Our target is the YqaI-like protein from Bacillaceae, and the binder is a nanobody, with each chain numbered sequentially from its first residue.

Target sequence: MRDHPVIEQINRTGFPNMISQPVHAGIDYFGSEILAGDEIVIDENTGEVVLKENLEDYLVEVYEFRFTTAE

Starting nanobody: QVQLQESGGGLEQPGGSLRLSCATSGVKGIILAIGWYRQAPGKQRELVATFDSDDIIEYADFVEGRFTISRDNAKNTVYLQMNGLRPEDTAVYYCHALIRYGGLPFGFDYWGQGTQVTVSS

Predicted complex (target, then binder):
Amino acid sequence: MRDHPVIEQINRTGFPNMISQPVHAGIDYFGSEILAGDEIVIDENTGEVVLKENLEDYLVEVYEFRFTTAE
Amino acid sequence: QVQLQESGGGLEQPGGSLRLSCATSGVKGIILAIGWYRQAPGKQRELVATFDSDDIIEYADFVEGRFTISRDNAKNTVYLQMNGLRPEDTAVYYCHALIRYGGLPFGFDYWGQGTQVTVSS
Repeated sequence: MRDHPVIEQINRTGFPNMISQPVHAGIDYFGSEILAGDEIVIDENTGEVVLKENLEDYLVEVYEFRFTTAE
Repeated sequence: QVQLQESGGGLEQPGGSLRLSCATSGVKGIILAIGWYRQAPGKQRELVATFDSDDIIEYADFVEGRFTISRDNAKNTVYLQMNGLRPEDTAVYYCHALIRYGGLPFGFDYWGQGTQVTVSS
């Protein structure tokens, strides 16, 4: 069984990481680096992952949302 | 949204057979593993059988050749054929999938609601 080996290891150690190296968790839809602890959004309709800070750009590009002001 | 729906559990006699089914839907990521776990009262949930992303099968030692995992890709369904049932096989059986999205190096666990298998003693 090989699901969640990294997560399981972290949980078992319980080690507080007061000074840590950034750990790459992956790359978002736009190519931005995802680090441990970053907030992400998963689009389960497309299977894509985006940093939460890039969500509006993603919605514009993928779903053609338009952000505007009510007049 | 990922959904895993088990069926086929029930009451059987020792030596009997059951076939469990897990219908999957809403999967847009990459399945890294899919299969079956079980949990008896007072025990930890344990692996029964799984496919990995290369369709390599792993069985728990206690299966001892009695169970066979299979899949029908056209129906998006994974099966567990359980033969030679024993009272010790009494448990709730859960479908499990590990699904990876986008450029992440890890997957997320998904579990069905479980189906009860009871083998009379």

Nothing here is measured: the structures are computed, and the effect of each mutation is inferred from a structure prediction model's score for the interface.

### Design 1: G107->T

It is G107->T that is being evaluated, and the resulting binder is predicted to be looser than the best design so far, which at this point is the starting nanobody. G107 sits in CDR3, the long third loop, and has no steady contact with the target. With threonine there, the model no longer places the binder confidently. No lost contact explains this directly. Perhaps the loop needs glycine's small size and flexibility, which threonine takes away. The starting design stays.

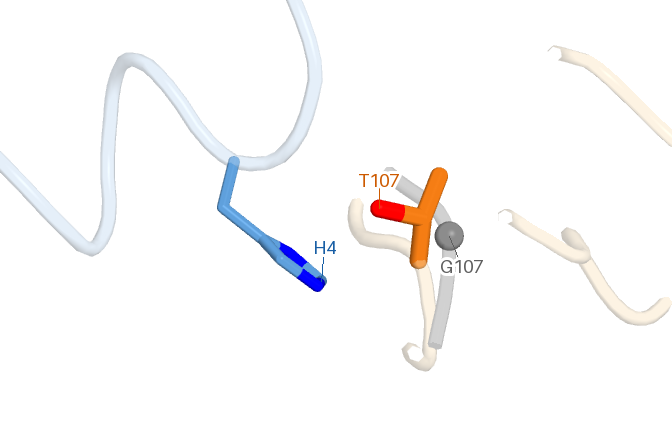
Binder mutation G107->T, with the variant laid onto the earlier design's pose: old side chain gray, new one orange, target residue H4 blue. Dashes in these pictures mark polar contacts in a single prediction; the discussion ignores those that don't recur across predictions.

### Design 2: G102->H

Introduced into this binder, G102->H is predicted to be roughly neutral for binding. G102 is also in CDR3, where its backbone hydrogen-bonds with the backbone of the target's G47. H102 keeps that bond, which doesn't depend on the side chain, and adds a hydrogen bond to the target's E48. Nearby, the binder's K28 now reaches T46 and Y101 reaches V49. So there are new contacts but no clear predicted gain, and the contacts don't tell us why. The starting design is still the one to beat.

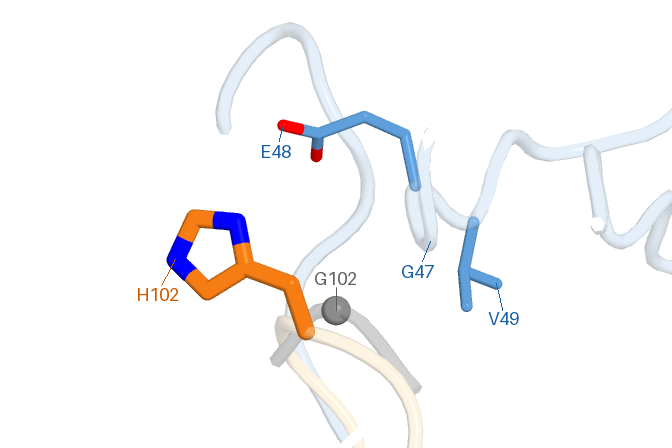
Binder mutation G102->H beside target residues G47, E48 and V49.

### Design 3: F106->L

Binding of the binder after F106->L is predicted to be worse than that of the best design so far. F106 is a CDR3 residue with no steady target contact in the starting design. Leucine is still hydrophobic, but it is smaller and has no aromatic ring, and the modelled interface loses its confidence. One reading is that the ring helps hold the loop in shape, though the contacts can't confirm it. We keep the starting design.

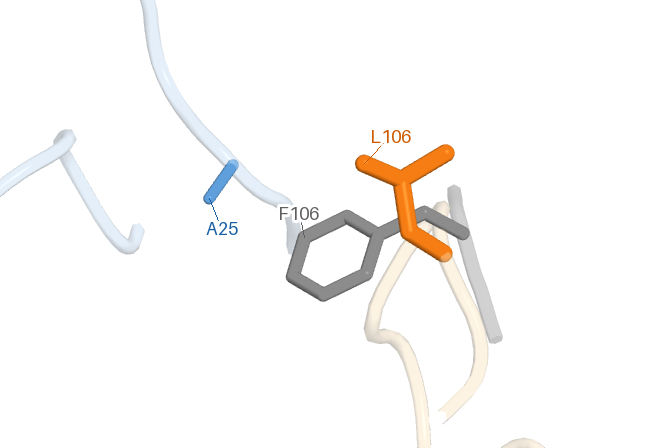
Binder mutation F106->L near target residue A25.

### Design 4: D52->A, L104->F, P105->D

Next entry: D52->A, L104->F and P105->D together, binder against the target, a predicted regression from the best design so far. D52, in CDR2, touches nothing steadily. The other two are CDR3 residues in working positions: L104 lies against the target's I40 and V49, and P105 against its A25. In the variant, none of these contacts is placed with confidence. A charged aspartate is a poor match for a small nonpolar residue like A25, which may contribute, but with three mutations at once we can't assign the blame. The starting design carries on.

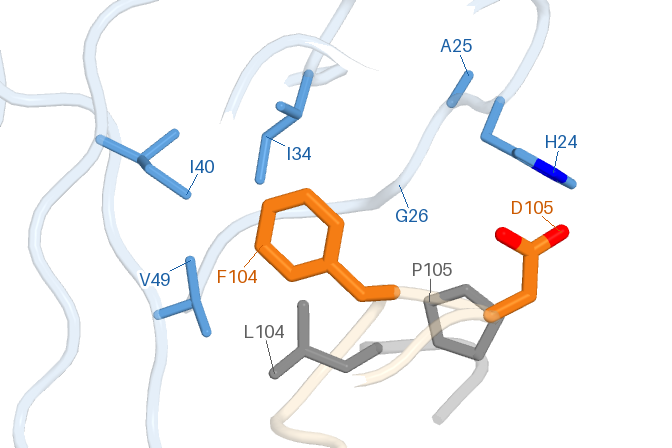
Binder mutations L104->F and P105->D, with target residues H24, A25, G26, I34, I40 and V49.

### Design 5: F108->G

Variant F108->G is annotated as affinity-lowering, again by prediction. F108, in CDR3, rests its ring on the target's I42. Glycine has no side chain to offer that isoleucine, and the model can't settle on a binding arrangement. The likely reason is the missing hydrophobic surface. The starting design remains the best so far.

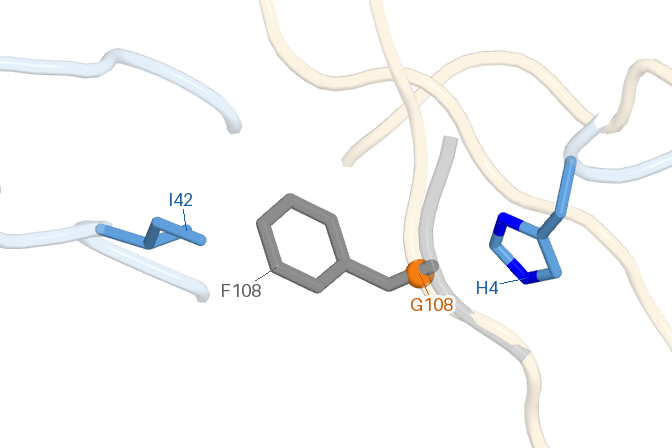
Binder mutation F108->G, with the variant laid onto the earlier design's pose and target residues H4 and I42 shown.

### Design 6: G107->S, D109->A, Y110->F

The mutations are G107->S, D109->A and Y110->F, and the predicted affinity flag reads down. All of them are in CDR3. G107 and D109 make no steady target contact, while Y110 hydrogen-bonds to the target's E44. Phenylalanine keeps the ring but has no hydroxyl, so it cannot make that bond. This may be part of the problem, but G107 has been replaced too, and the trial doesn't separate them. The interface is no longer confidently modelled, and the starting design stays.

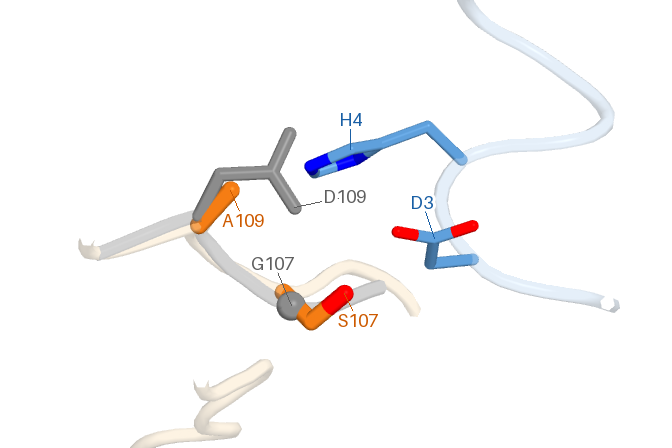
Binder mutations D109->A and G107->S, with the variant laid onto the earlier design's pose and target residues D3 and H4 shown.

### Design 7: Y101->H

It is Y101->H that is being evaluated, and the resulting binder is, by prediction, a looser one than the best design so far. Y101, in CDR3, lies across the target's I42, E44 and G47. Histidine is smaller and more polar, and none of those contacts is confidently recovered. It probably covers I42 less well than tyrosine does. The starting design goes forward once more.

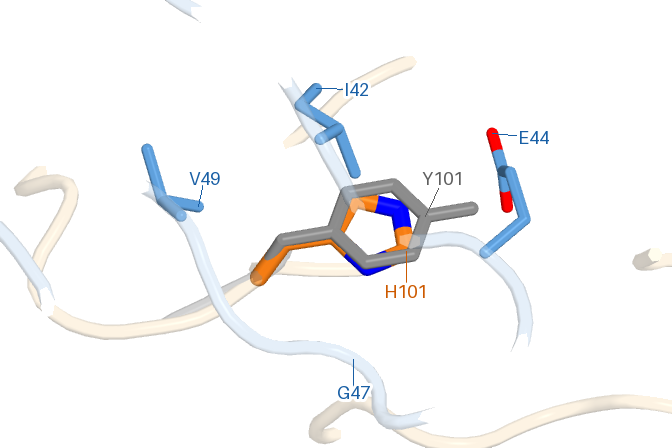
Binder mutation Y101->H near target residues I42, E44, G47 and V49.

### Design 8: P105->I

Introduced into this binder, P105->I is a large predicted improvement for binding. P105 touches only the target's A25. I105 covers both H24 and A25, and its backbone hydrogen-bonds with the backbone of A25. The neighbouring F106 now also rests on A25. One plausible reason is that proline has no backbone N-H to give to a hydrogen bond and isoleucine does, while also bringing a larger hydrophobic side chain. This becomes the best design so far, and I105 is carried forward.

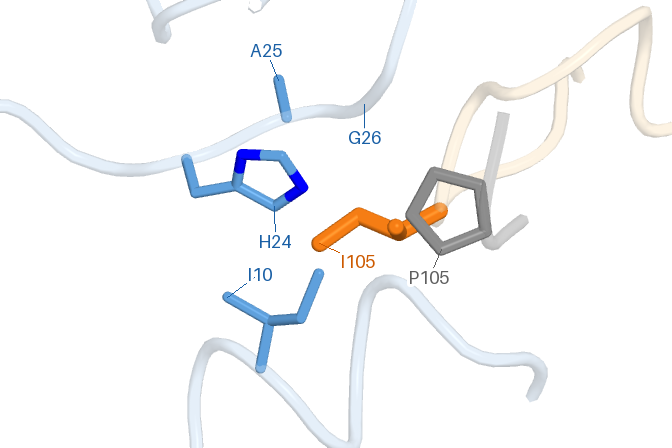
Binder mutation P105->I among target residues I10, H24, A25 and G26.

### Design 9: D52->S

Binding of the binder after D52->S is predicted to be about on par with that of the best design so far. Position 52, in CDR2, has no steady target contact either before or after. The one recorded loss is elsewhere: the side chain of the binder's K28 gives up its hydrogen bond to the backbone of the target's N45. That seems to cost little in the prediction. The design with I105 stays.

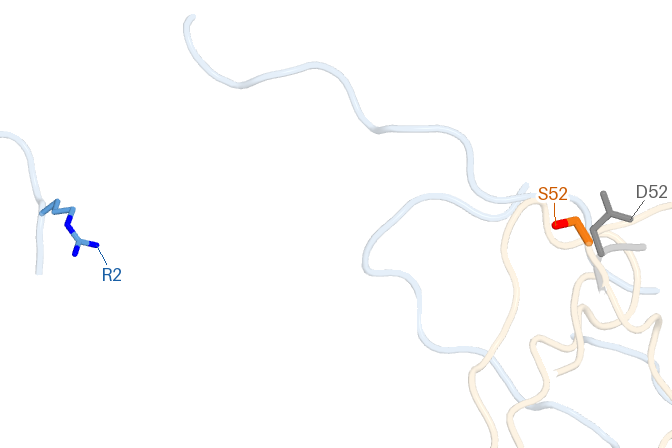
Binder mutation D52->S near target residue R2.

### Design 10: F108->K

Next entry: F108->K, binder against the target, a predicted regression from the best design so far. We are back at the CDR3 residue that lies on the target's I42. Lysine makes no steady contact there. K28's bond to the N45 backbone and F106's contact with A25 disappear as well. A charged side chain is badly suited to a greasy isoleucine, which fits the result. The I105 design is kept.

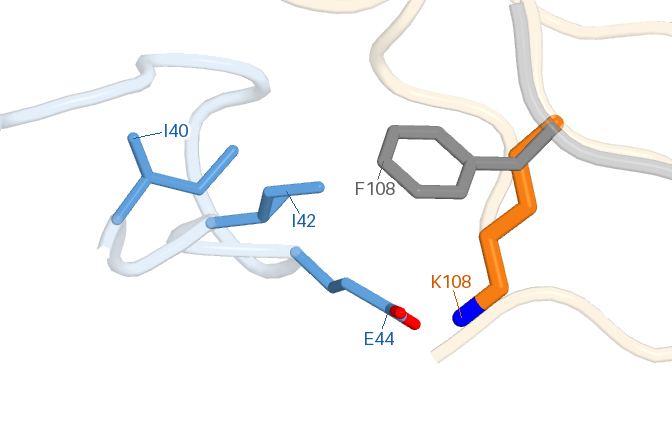
Binder mutation F108->K near target residues I40, I42 and E44.

### Design 11: L32->I

Variant L32->I is annotated as roughly affinity-preserving, as a prediction. L32 is in CDR1 and has no steady contact with the target, and the same is true of I32. Swapping one hydrophobic side chain for another of the same size, away from the contacts, would be expected to change little. The best design so far is unchanged.

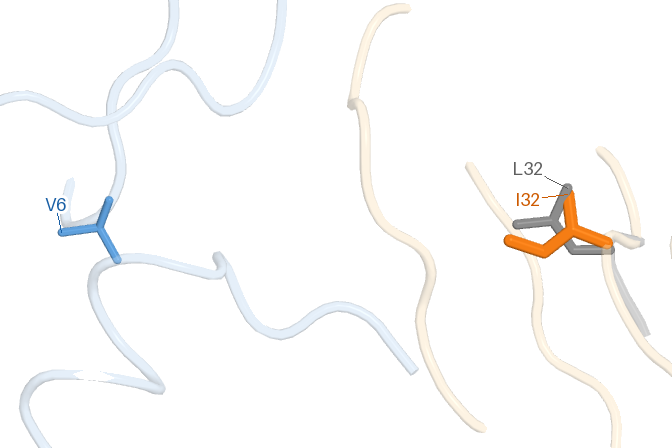
Binder mutation L32->I near target residue V6.

### Design 12: L32->S, Y101->I, F108->L

The mutations are L32->S, Y101->I and F108->L, and the predicted affinity flag is about flat. Position 32 still touches nothing steadily. I101 holds on to the target's I42 but exchanges G47 for V49, and L108 stays on I42. Around them, K28 gains T46 and G47, Y110 gains a packing contact with E44, and L104 lets go of I40. The hydrophobic replacements still cover I42, which may be why the set is tolerated, though one mutation could be masking another. The I105 design stays in front.

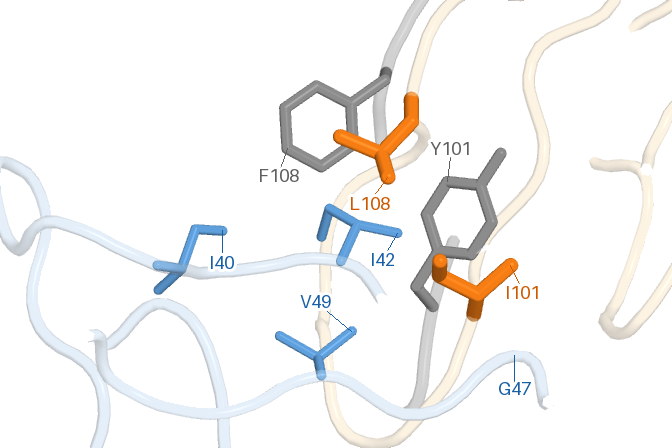
Binder mutations Y101->I and F108->L near target residues I40, I42, G47 and V49.

### Design 13: L104->F

It is L104->F that is being evaluated, now on its own, and the resulting binder is predicted to be far looser than the best design so far. L104 sits in CDR3 against the target's I40 and V49. Phenylalanine is hydrophobic too, so polarity isn't the issue; its bulkier ring probably doesn't fit the space that leucine fills. The modelled interface falls apart, and L104 is retained.

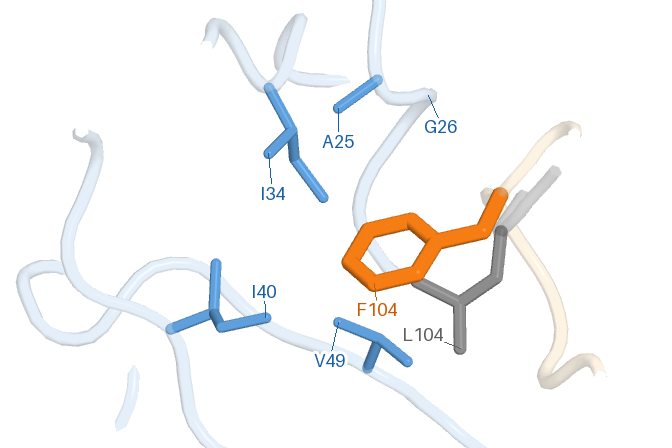
Binder mutation L104->F among target residues A25, G26, I34, I40 and V49.

### Design 14: F108->Y

Introduced into this binder, F108->Y is predicted to be about neutral for binding. Y108 still lies on the target's I42, as F108 does. K28 loses its bond to the N45 backbone, again without a clear predicted penalty. Tyrosine keeps the aromatic ring, and that is probably enough here. The best design so far doesn't change.

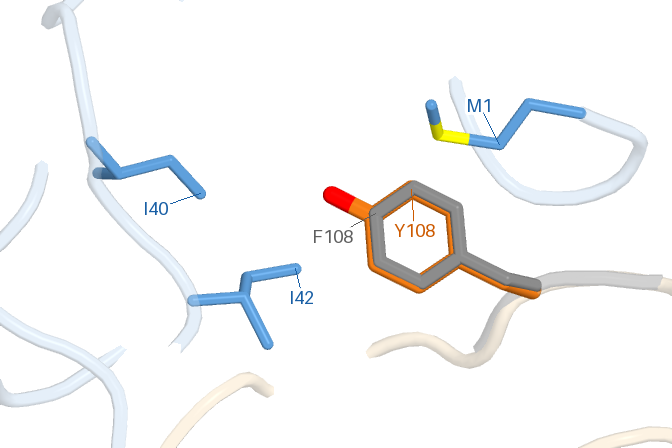
Binder mutation F108->Y, with the old binder laid onto the new pose and target residues M1, I40 and I42 shown.

### Design 15: K28->T

Binding of the binder after K28->T is predicted to be better than that of the best design so far. K28, in CDR1, lies on the target's E44 and N45, and its side chain bonds to the N45 backbone. T28 stays on both residues, but its side chain now hydrogen-bonds to the backbones of E44 and G47. The gain comes despite losing a positive charge beside the acidic E44, so charge attraction doesn't seem decisive; a short polar side chain may simply suit this exposed backbone better. T28 joins I105 in the best design so far.

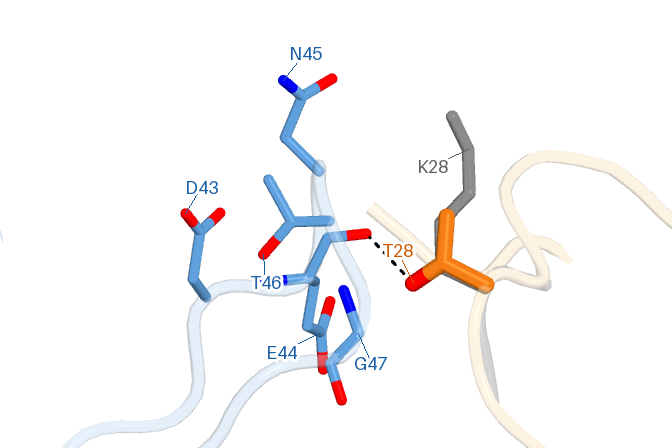
Binder mutation K28->T near target residues D43, E44, N45, T46 and G47.

### Design 16: T28->H, Y101->R, G103->R

Next entry: T28->H, Y101->R and G103->R, binder against the target, a predicted regression from the best design so far. H28 bonds to the N45 backbone but loses the bonds to E44 and G47. R101 forms a salt bridge with E44 and stays on I42, but leaves G47. R103 keeps the backbone pairing with the target's I27 and adds contacts with I27 and D28. The added charge and new bonds evidently don't make up for what is lost, though we can't say which mutation costs most. The design with T28 and I105 stays.

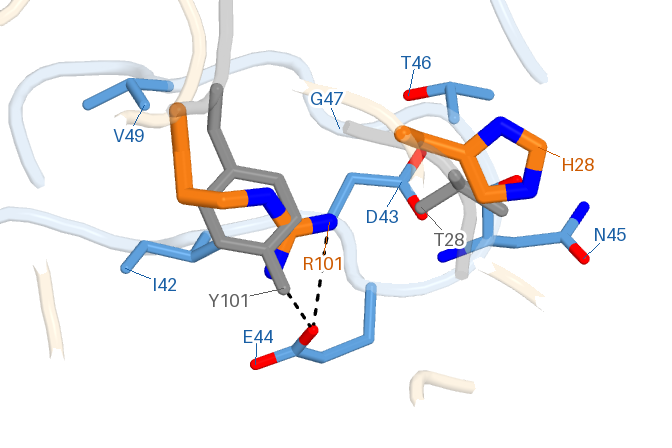
Binder mutations T28->H and Y101->R near target residues I42, D43, E44, N45, T46, G47 and V49.

### Design 17: A33->I, Y101->F, F108->I

Variant A33->I, Y101->F, F108->I is annotated as affinity-enhancing, by prediction. I33, in CDR1, has no steady target contact, like A33 before it. F101 covers the same I42, E44 and G47 as the tyrosine, and I108 stays on I42. Elsewhere, the backbone of the binder's V2 hydrogen-bonds to E44, and Y110 now packs on E44 as well as bonding to it. The hydrophobic contacts survive with less polar side chains, which may help, but the credit belongs to the set. All of these mutations go forward.

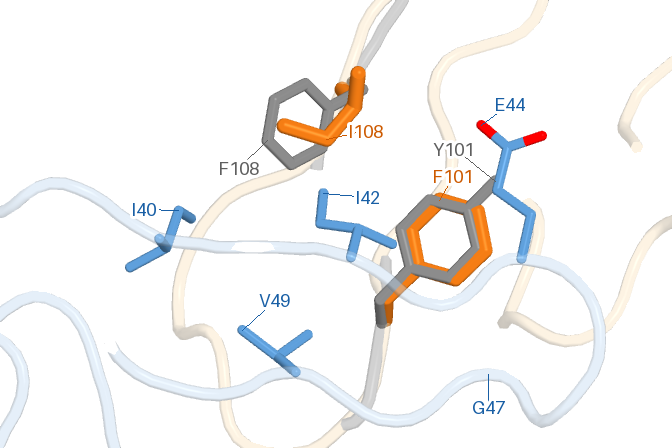
Binder mutations Y101->F and F108->I near target residues I40, I42, E44, G47 and V49.

### Design 18: T28->I, F101->Y, L104->P

The mutations are T28->I, F101->Y and L104->P, and the predicted affinity flag is sharply down. I28 can't make the side-chain hydrogen bonds that T28 makes to the backbones of E44 and G47. P104 replaces the leucine that lies on I40 and V49. Y101 merely restores a residue that served earlier designs, so it is a less likely culprit, but the trial doesn't isolate any of them. No confident interface remains, and the previous design stands.

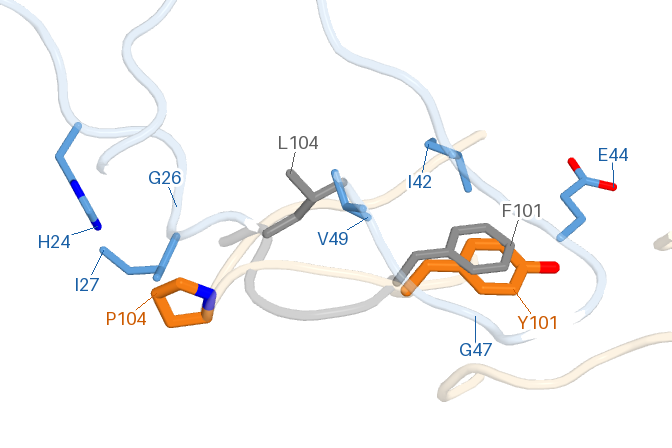
Binder mutations F101->Y and L104->P, with the variant laid onto the earlier design's pose and target residues H24, G26, I27, I42, E44, G47 and V49 shown.

### What this target wants

The best design overall is design 17, predicted to bind far better than the starting nanobody. It carries K28->T, A33->I, Y101->F, P105->I and F108->I.

Final nanobody: QVQLQESGGGLEQPGGSLRLSCATSGVTGIILIIGWYRQAPGKQRELVATFDSDDIIEYADFVEGRFTISRDNAKNTVYLQMNGLRPEDTAVYYCHALIRFGGLIFGIDYWGQGTQVTVSS

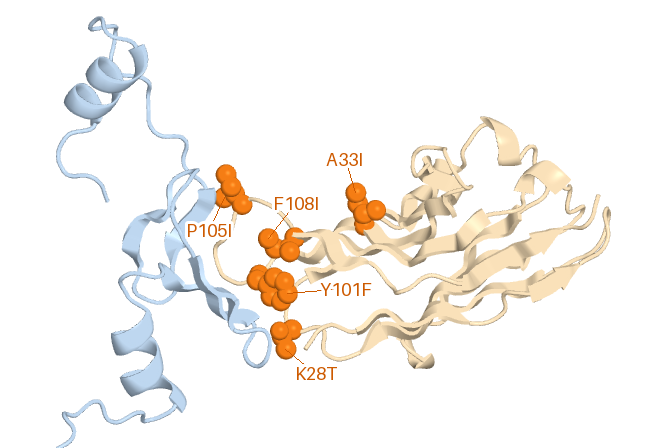
The whole final complex, with the target pale blue, the binder pale orange, and the side chains that differ from the start as orange spheres.

The predictions favor a CDR3 that lays hydrophobic side chains along the target's strands. Position 104 wants leucine on I40 and V49: phenylalanine alone is heavily penalized, and proline fails in a set. Position 105 gives the clearest gain, with isoleucine on H24 and A25. Position 108 needs a hydrophobic residue on I42; aromatic or aliphatic will do, but glycine and lysine won't. Position 101 favors a large aromatic over I42, E44 and G47. Isoleucine is tolerated there in a set, while histidine fails alone and arginine fails in company.

At position 28, a small polar side chain that can reach the backbones of E44 and G47 looks best. Y110 is worth keeping for its bond to E44, though its loss was only tested alongside other changes. G102 and G103 pair with the target through their backbones, and side chains added there bring no clear predicted benefit.

Finally, leave G107 and F106 alone. Neither touches the target in the starting design, yet replacing either one by itself is predicted to weaken binding. Positions 32 and 52 are more forgiving, at least for the single changes L32->I and D52->S.